The target is a bacterial pyridoxamine 5'-phosphate oxidase N-terminal domain-containing protein: MPSRRKTIELTDSEIDEYLASSHTLIIVSNGHSGFPHPMPMWYYADANRNCYCTTFAKSQKVKNWKRDPRASLLIESGEEYAELKGLVVYAQTEIVEDQEIVTETLVNINAKGRSLTKEQREKLKESVGGTASKRVVLKFIPQRFISWDHSKLGGRY

The starting design is a 67-residue minibinder: GEVEEFFKEVFGELVEQFRTQLVLLSILAEGGMTPEEYRSFVEEIFRLFRDFRRRSRQALEFMRAQQ

The site centers on the target's strand residues Phe35 to Trp42, flanked by polar side chains such as Lys61, Glu76 and Arg135 and by a helix-and-loop stretch from Asn110 to Thr131. The binder lays two helices across it. All structures and binding changes here are computed, not measured. Each variant is compared with its parent, the best design so far.

## E9Q + Q21N

E9Q + Q21N is predicted to lower affinity. The binder's Gln9 offers only a hydrogen bond to target Lys61, where glutamate made a salt bridge. The binder's shorter Asn21 no longer reaches target Trp42 or Asn110. Either loss could be responsible, and the starting design remains the parent.

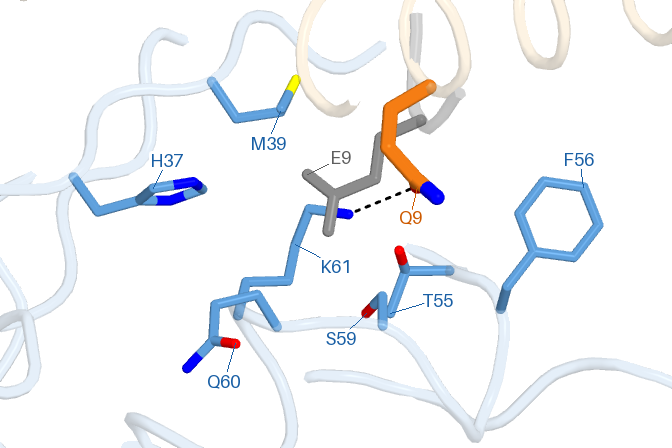
E9Q near target Met39, Ser59 and Lys61, with the old side chain gray, the new one orange and target residues blue. Throughout, dashed lines are the polar contacts of just the one model drawn; the description keeps to bonds found in a majority of the models.

## F41I + F52M

With F41I + F52M, the modelled hold is neither tighter nor looser. The binder's Ile41 rests against target Arg114 as phenylalanine did. Its flexible Met52 spreads from target Pro40 to Thr24, Met41 and Trp42, but the broader contact brings no net gain, and the parent stays.

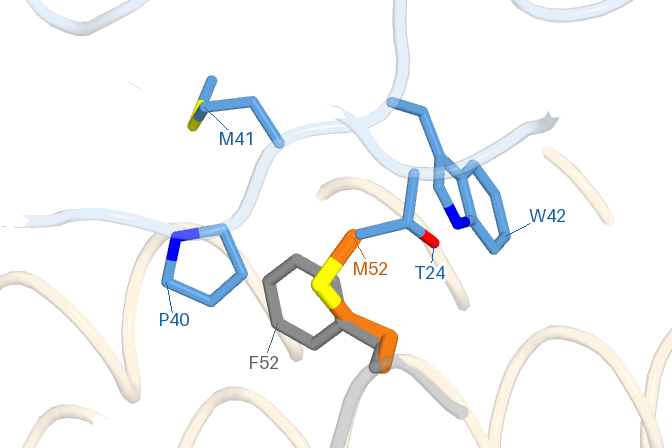
F52M beside target Thr24, Pro40, Met41 and Trp42.

## A59M + F62V

The A59M + F62V variant shows reduced predicted binding and is dropped. The binder's Met59 extends beyond target Pro38 to Ile26, Met39 and Pro40, but its Val62 loses touch with Pro36 and Pro38. Aromatic rings stack well on proline, so removing one may cost more than methionine adds.

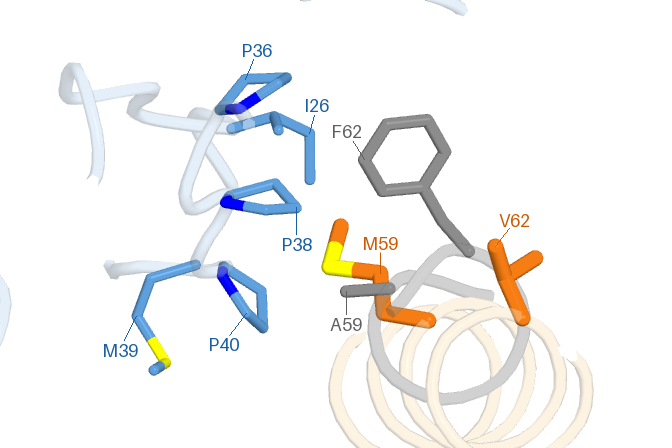
A59M + F62V with target Ile26, Pro36, Pro38 and Pro40.

## Q17I + F41D

The computed effect of Q17I + F41D is neutral. The binder's Ile17 keeps glutamine's contact with target Trp42, while Asp41 trades a nonpolar contact with target Arg114 for a salt bridge. Arginine, with its hydrocarbon stem and charged tip, can accommodate either partner. Neither substitution is kept.

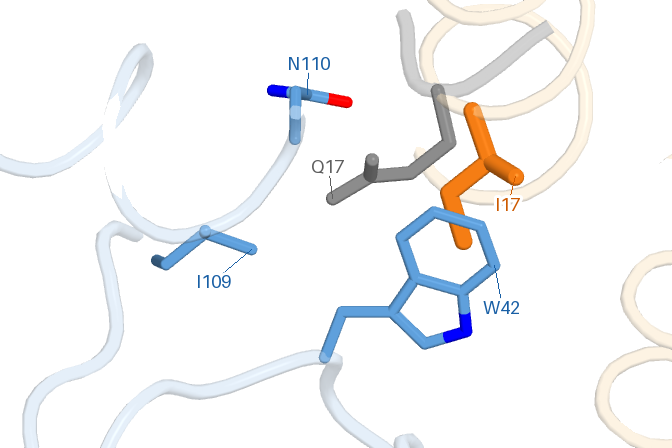
Q17I near target Trp42, Ile109 and Asn110.

## V23F + L48H

Incorporating V23F + L48H is expected to leave affinity about the same. The binder's Phe23 settles against target Ser127, which valine only grazed. Its His48 preserves leucine's contacts with target His23 and Trp42 and adds a hydrogen bond to His23. Elsewhere, binder Glu13 loses its hydrogen bond to target Thr55. The parent is unchanged.

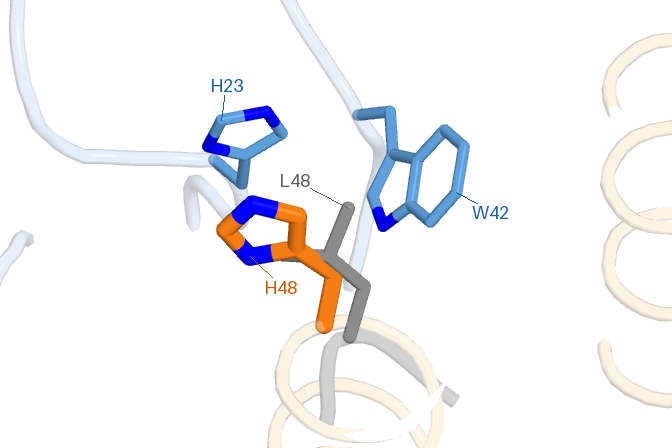
L48H beside target His23 and Trp42.

## L28F + F49L

Introduced together, L28F + F49L are a predicted improvement for binding. On the first helix, the binder's Phe28 lies against target Arg114, Leu116 and Gln120, which leucine scarcely reached. On the second, Leu49 maintains the contact with target Trp42. Fuller packing is a plausible explanation, though neither substitution is tested alone. This variant becomes the parent.

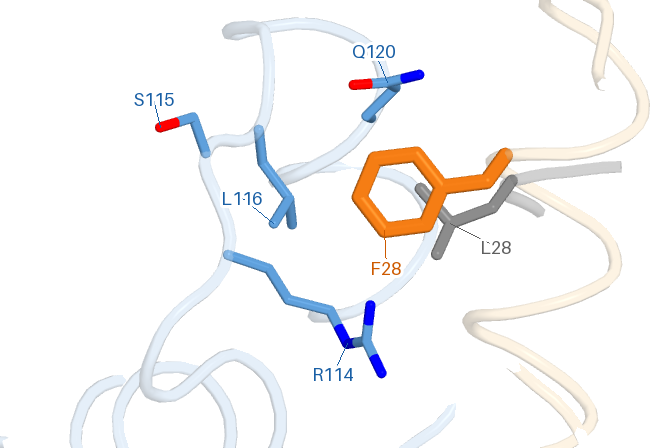
L28F with target Arg114, Leu116 and Gln120.

## E13D + Q17G

E13D + Q17G sharply lowers predicted affinity and is discarded. The binder's Asp13 still pairs with target Arg135, but Gly17 leaves almost nothing against Trp42. The binder shifts, and its Phe6 and Val10 come off target Met39. Glycine also tends to destabilize helices, which may compound the damage.

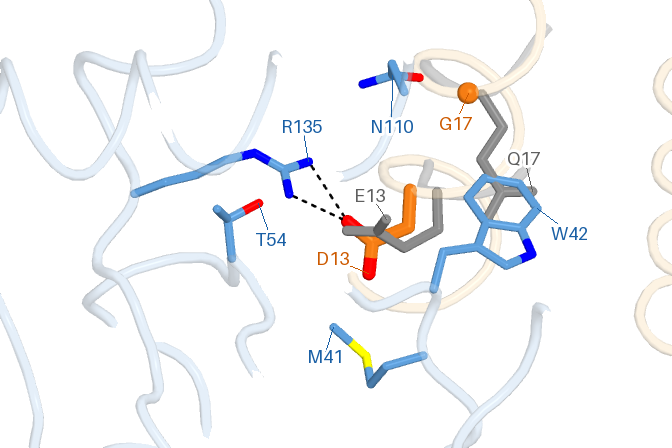
E13D + Q17G near target Trp42, Asn110 and Arg135.

## L24R + D51L

With L24R + D51L, the predicted hold is far looser, and the parent stays. No reliable pose emerges, so the new contacts are unknown. In the parent, binder Leu24 touches target Leu116, and binder Asp51 hydrogen-bonds to target Thr24. Putting a charge at the nonpolar contact and removing the polar partner could both hurt.

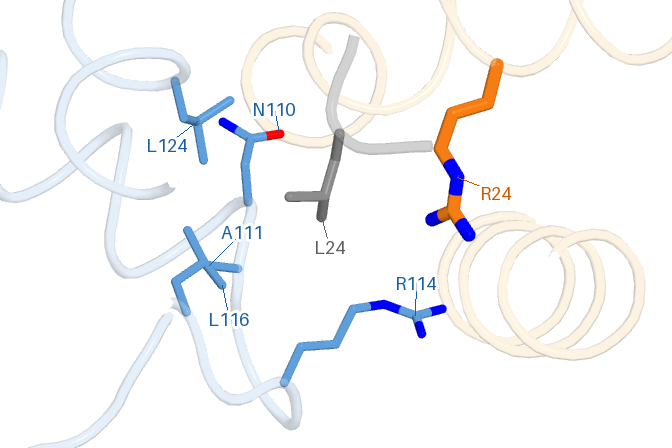
L24R, with the variant laid onto the parent's pose, near target Arg114, Leu116 and Leu124.

## E9L + Q17R

The E9L + Q17R variant shows greatly reduced modelled binding and is set aside. The binder's Leu9 gives up glutamate's contacts with target Met39, Thr55 and Lys61. Its Arg17 stays against target Trp42 and hydrogen-bonds to the Ile109 backbone, but the pose shifts. Losing the acidic anchor is a likely contributor.

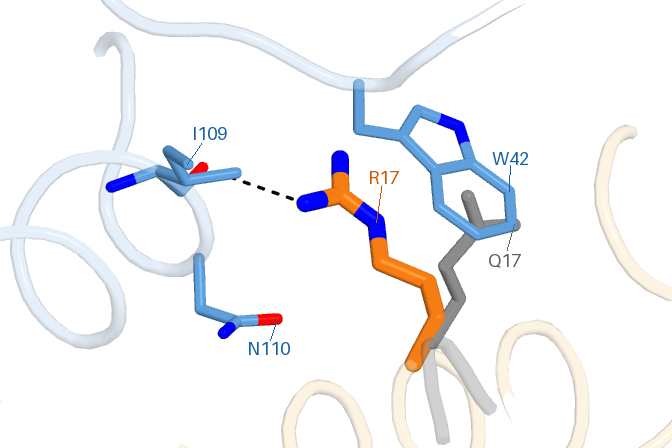
Q17R beside target Trp42, Ile109 and Asn110.

## G12I + Q17Y

The predicted effect of G12I + Q17Y is positive. The binder's Ile12 reaches target Phe56, where glycine had no steady contact, and its Tyr17 spans target Trp42 and Asn110. Binder Glu13 also gains a backbone hydrogen bond with Trp42. Added hydrophobic surface and the removal of a helical glycine may both help. Both substitutions carry forward in the new parent.

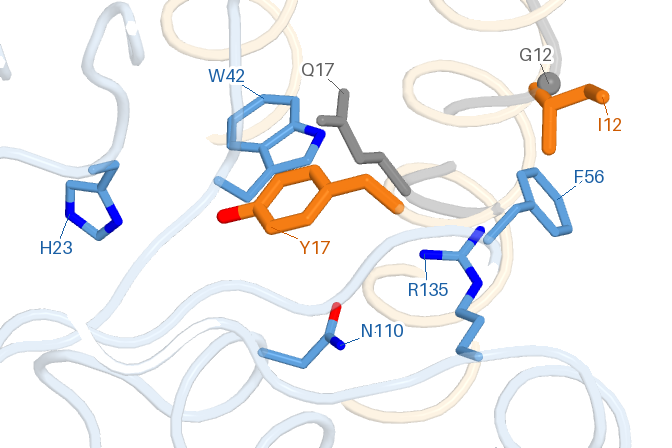
G12I + Q17Y with target Trp42, Phe56 and Asn110.

## I12V + M63K

Incorporating I12V + M63K should not appreciably alter affinity, according to the model. The binder's Val12 still meets target Phe56, suggesting that a smaller branched side chain suffices. Its Lys63 exchanges methionine's contact with target Pro38 for a hydrogen bond to His37. The parent stays.

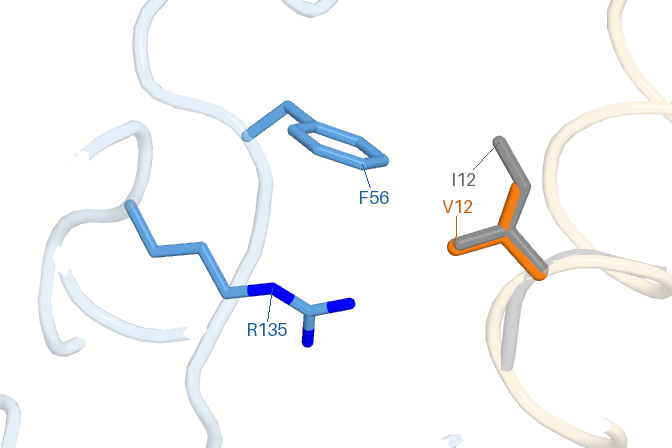
I12V near target Phe56 and Arg135.

## E2D + E16D

E2D + E16D is a neutral change for predicted binding and is not kept. The binder's Asp2 loses only a glancing contact with target His37. Its Asp16 touches target Thr131 and forms a salt bridge with Arg135, both barely contacted by glutamate in this parent. The new ion pair yields no evident net benefit.

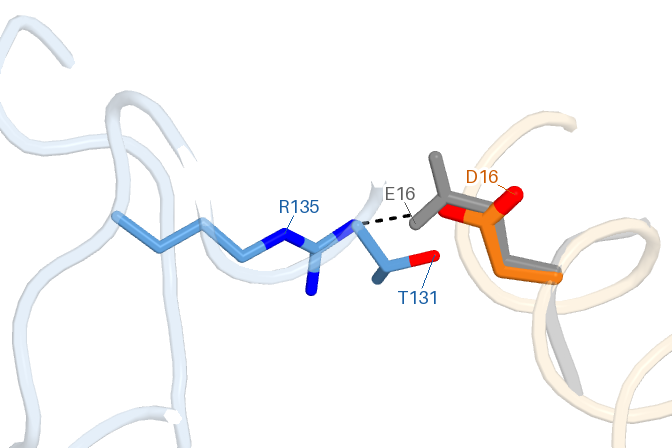
E16D beside target Thr131 and Arg135.

## E13D + E30Q

E13D + E30Q lowers computed affinity by a large margin and is dropped. The binder's Asp13 retains the salt bridge to target Arg135 but loses the packing and backbone hydrogen bond at Trp42. Its Gln30 reduces the salt bridge with target Lys123 to a hydrogen bond. Both Asp13 variants fare badly, hinting that length matters, though each carries another substitution.

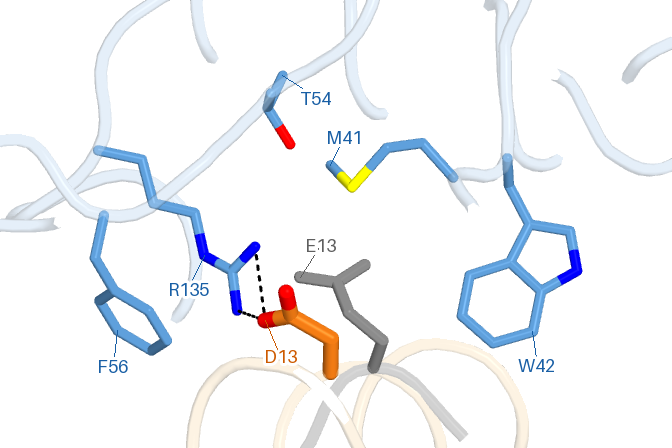
E13D with target Met41, Trp42 and Arg135.

## Q21E + E30K

With Q21E + E30K, the modelled hold is much looser. The binder's Glu21 still hydrogen-bonds to target Asn110 and gains a salt bridge with Arg114. Its Lys30, however, brings a positive charge close to target Lys123, glutamate's former partner. Repulsion is the more obvious suspect, but Glu21 may share the blame. The parent stands.

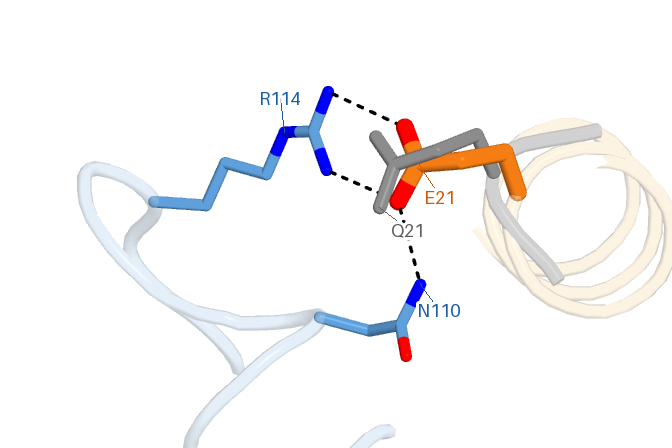
Q21E near target Asn110 and Arg114.

## E9D + E13M

The E9D + E13M variant shows much weaker predicted binding and is discarded. The binder's Asp9 keeps the salt bridge to target Lys61 but loses Met39 and Thr55. Its Met13 lies against target Thr55, Phe56 and Arg135, without the salt bridge or the Trp42 contacts. Glutamate's combination of reach and charge seems hard to replace here.

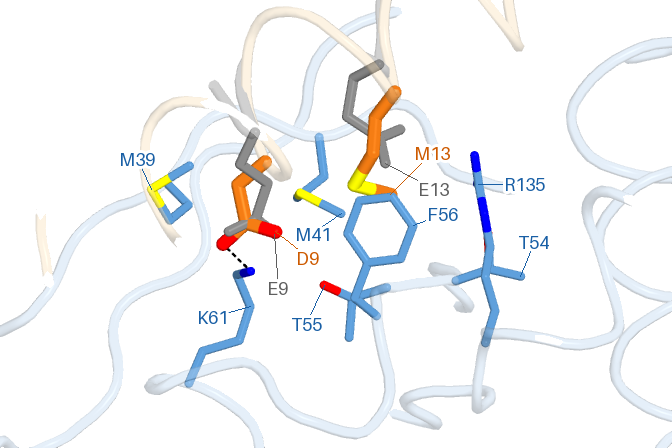
E9D + E13M with target Met39, Thr55, Lys61 and Arg135.

## F28L + R55A

The computed effect of F28L + R55A is neutral, so the parent stays. Back as leucine, binder position 28 only brushes target Arg114, Leu116 and Gln120. The binder's Ala55 keeps contact with target Ile26 but loses Thr24, Leu25 and Glu76. Neighboring binder Arg54 gains a salt bridge with target Glu79, which may compensate. The result cautions against crediting Phe28 alone for the earlier gain.

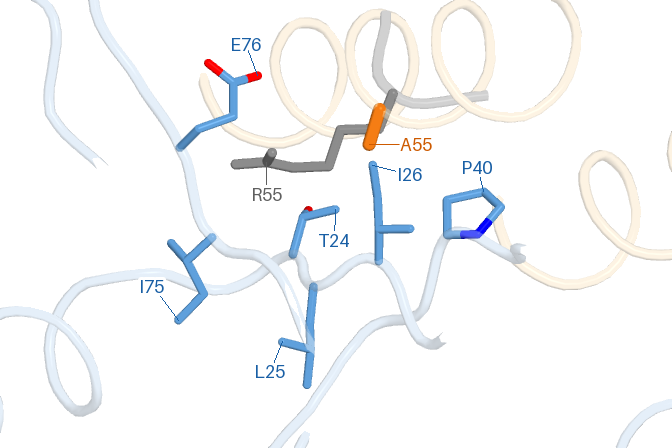
R55A near target Thr24, Ile26 and Glu76.

## F41Y + F62W

Incorporating F41Y + F62W is expected to make little difference to affinity. The binder's Tyr41 still meets target Arg114, and its Trp62 covers target Pro36 and Pro38 as phenylalanine did. These aromatic swaps appear to do the same jobs, and neither is kept.

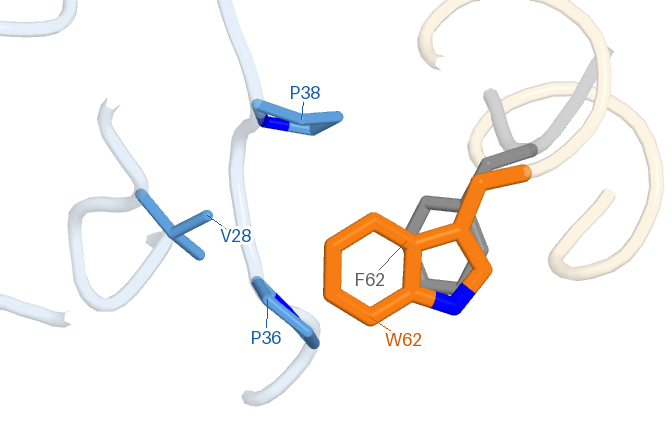
F62W beside target Val28, Pro36 and Pro38.

## V10I + L48H

V10I + L48H is a neutral change for modelled binding. The binder's Ile10 retains valine's contact with target Pro40. Its His48 again touches target His23 and Trp42 and hydrogen-bonds to His23, with no net gain, perhaps because burying a polar ring offsets the bond. The parent is unchanged.

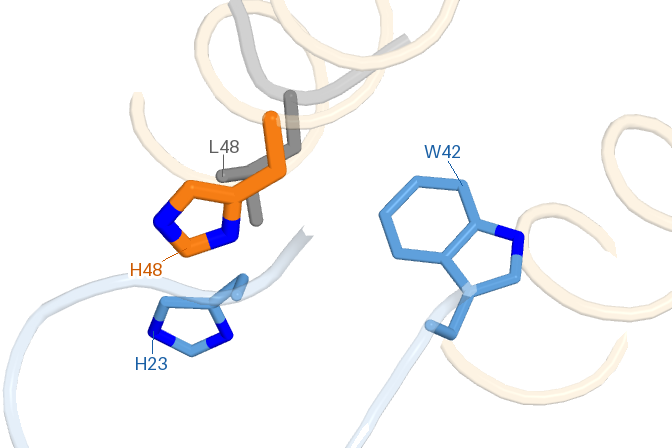
L48H with target His23 and Trp42.

## E9K + I27R

E9K + I27R drastically lowers predicted affinity and is dropped. The binder adopts a different pose, in which neither new side chain makes steady contact. Its Glu9 had paired with target Lys61, and its Ile27 had nestled against target Gln120, Lys123 and Leu124. Both substitutions put positive charge where a target lysine is close, which probably disfavors the original pose.

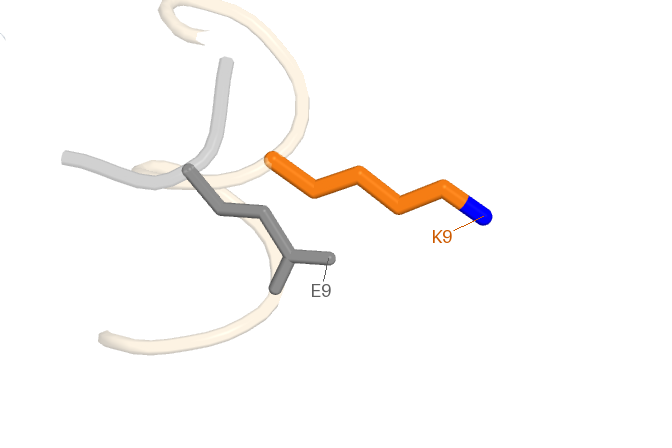
E9K, with the parent laid onto the new pose and no target residue close enough to draw.

## What the target favors

The best design carries G12I + Q17Y + L28F + F49L and is predicted to bind better than the start, with a confidently modelled interface: GEVEEFFKEVFIELVEYFRTQLVLLSIFAEGGMTPEEYRSFVEEIFRLLRDFRRRSRQALEFMRAQQ

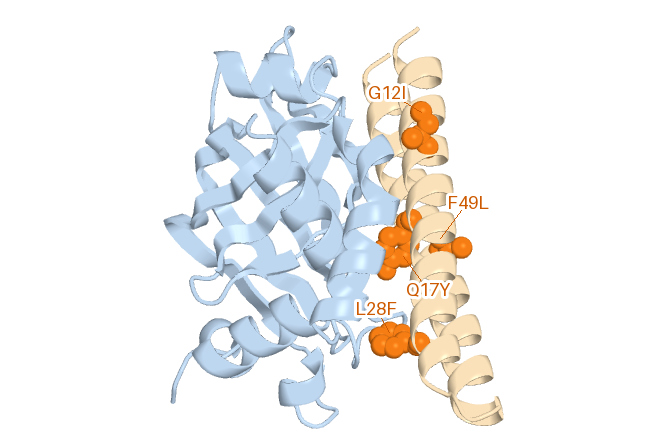
The final complex, with the target pale blue, the binder pale orange and side chains that differ from the start as orange spheres.

Because substitutions come in pairs, the lessons for single positions are inferences. The predictions favor glutamate at binder positions 9, 13 and 30, facing target Lys61, Arg135 and Lys123. Every variant that changes one of these fares worse, even when aspartate preserves the charge at 9 or 13. They also favor keeping binder Gln21 beside target Asn110.

Between these polar anchors, the predictions favor nonpolar coverage: a branched side chain at binder position 12 against target Phe56, tyrosine at 17 over target Trp42 and Asn110, hydrophobic residues at 24 and 27 along the target's Leu116 to Leu124 stretch, and an aromatic ring at 62 on target Pro36 and Pro38. Binder Phe28 and Leu49 are favored as a pair, while positions 41, 48 and 55 appear more forgiving.

The changes to avoid, by these predictions, are positive charge at binder positions 9, 24, 27 and 30, glycine or arginine at 17, and a small side chain at 62. An extra hydrogen bond or salt bridge is no guarantee of tighter predicted binding.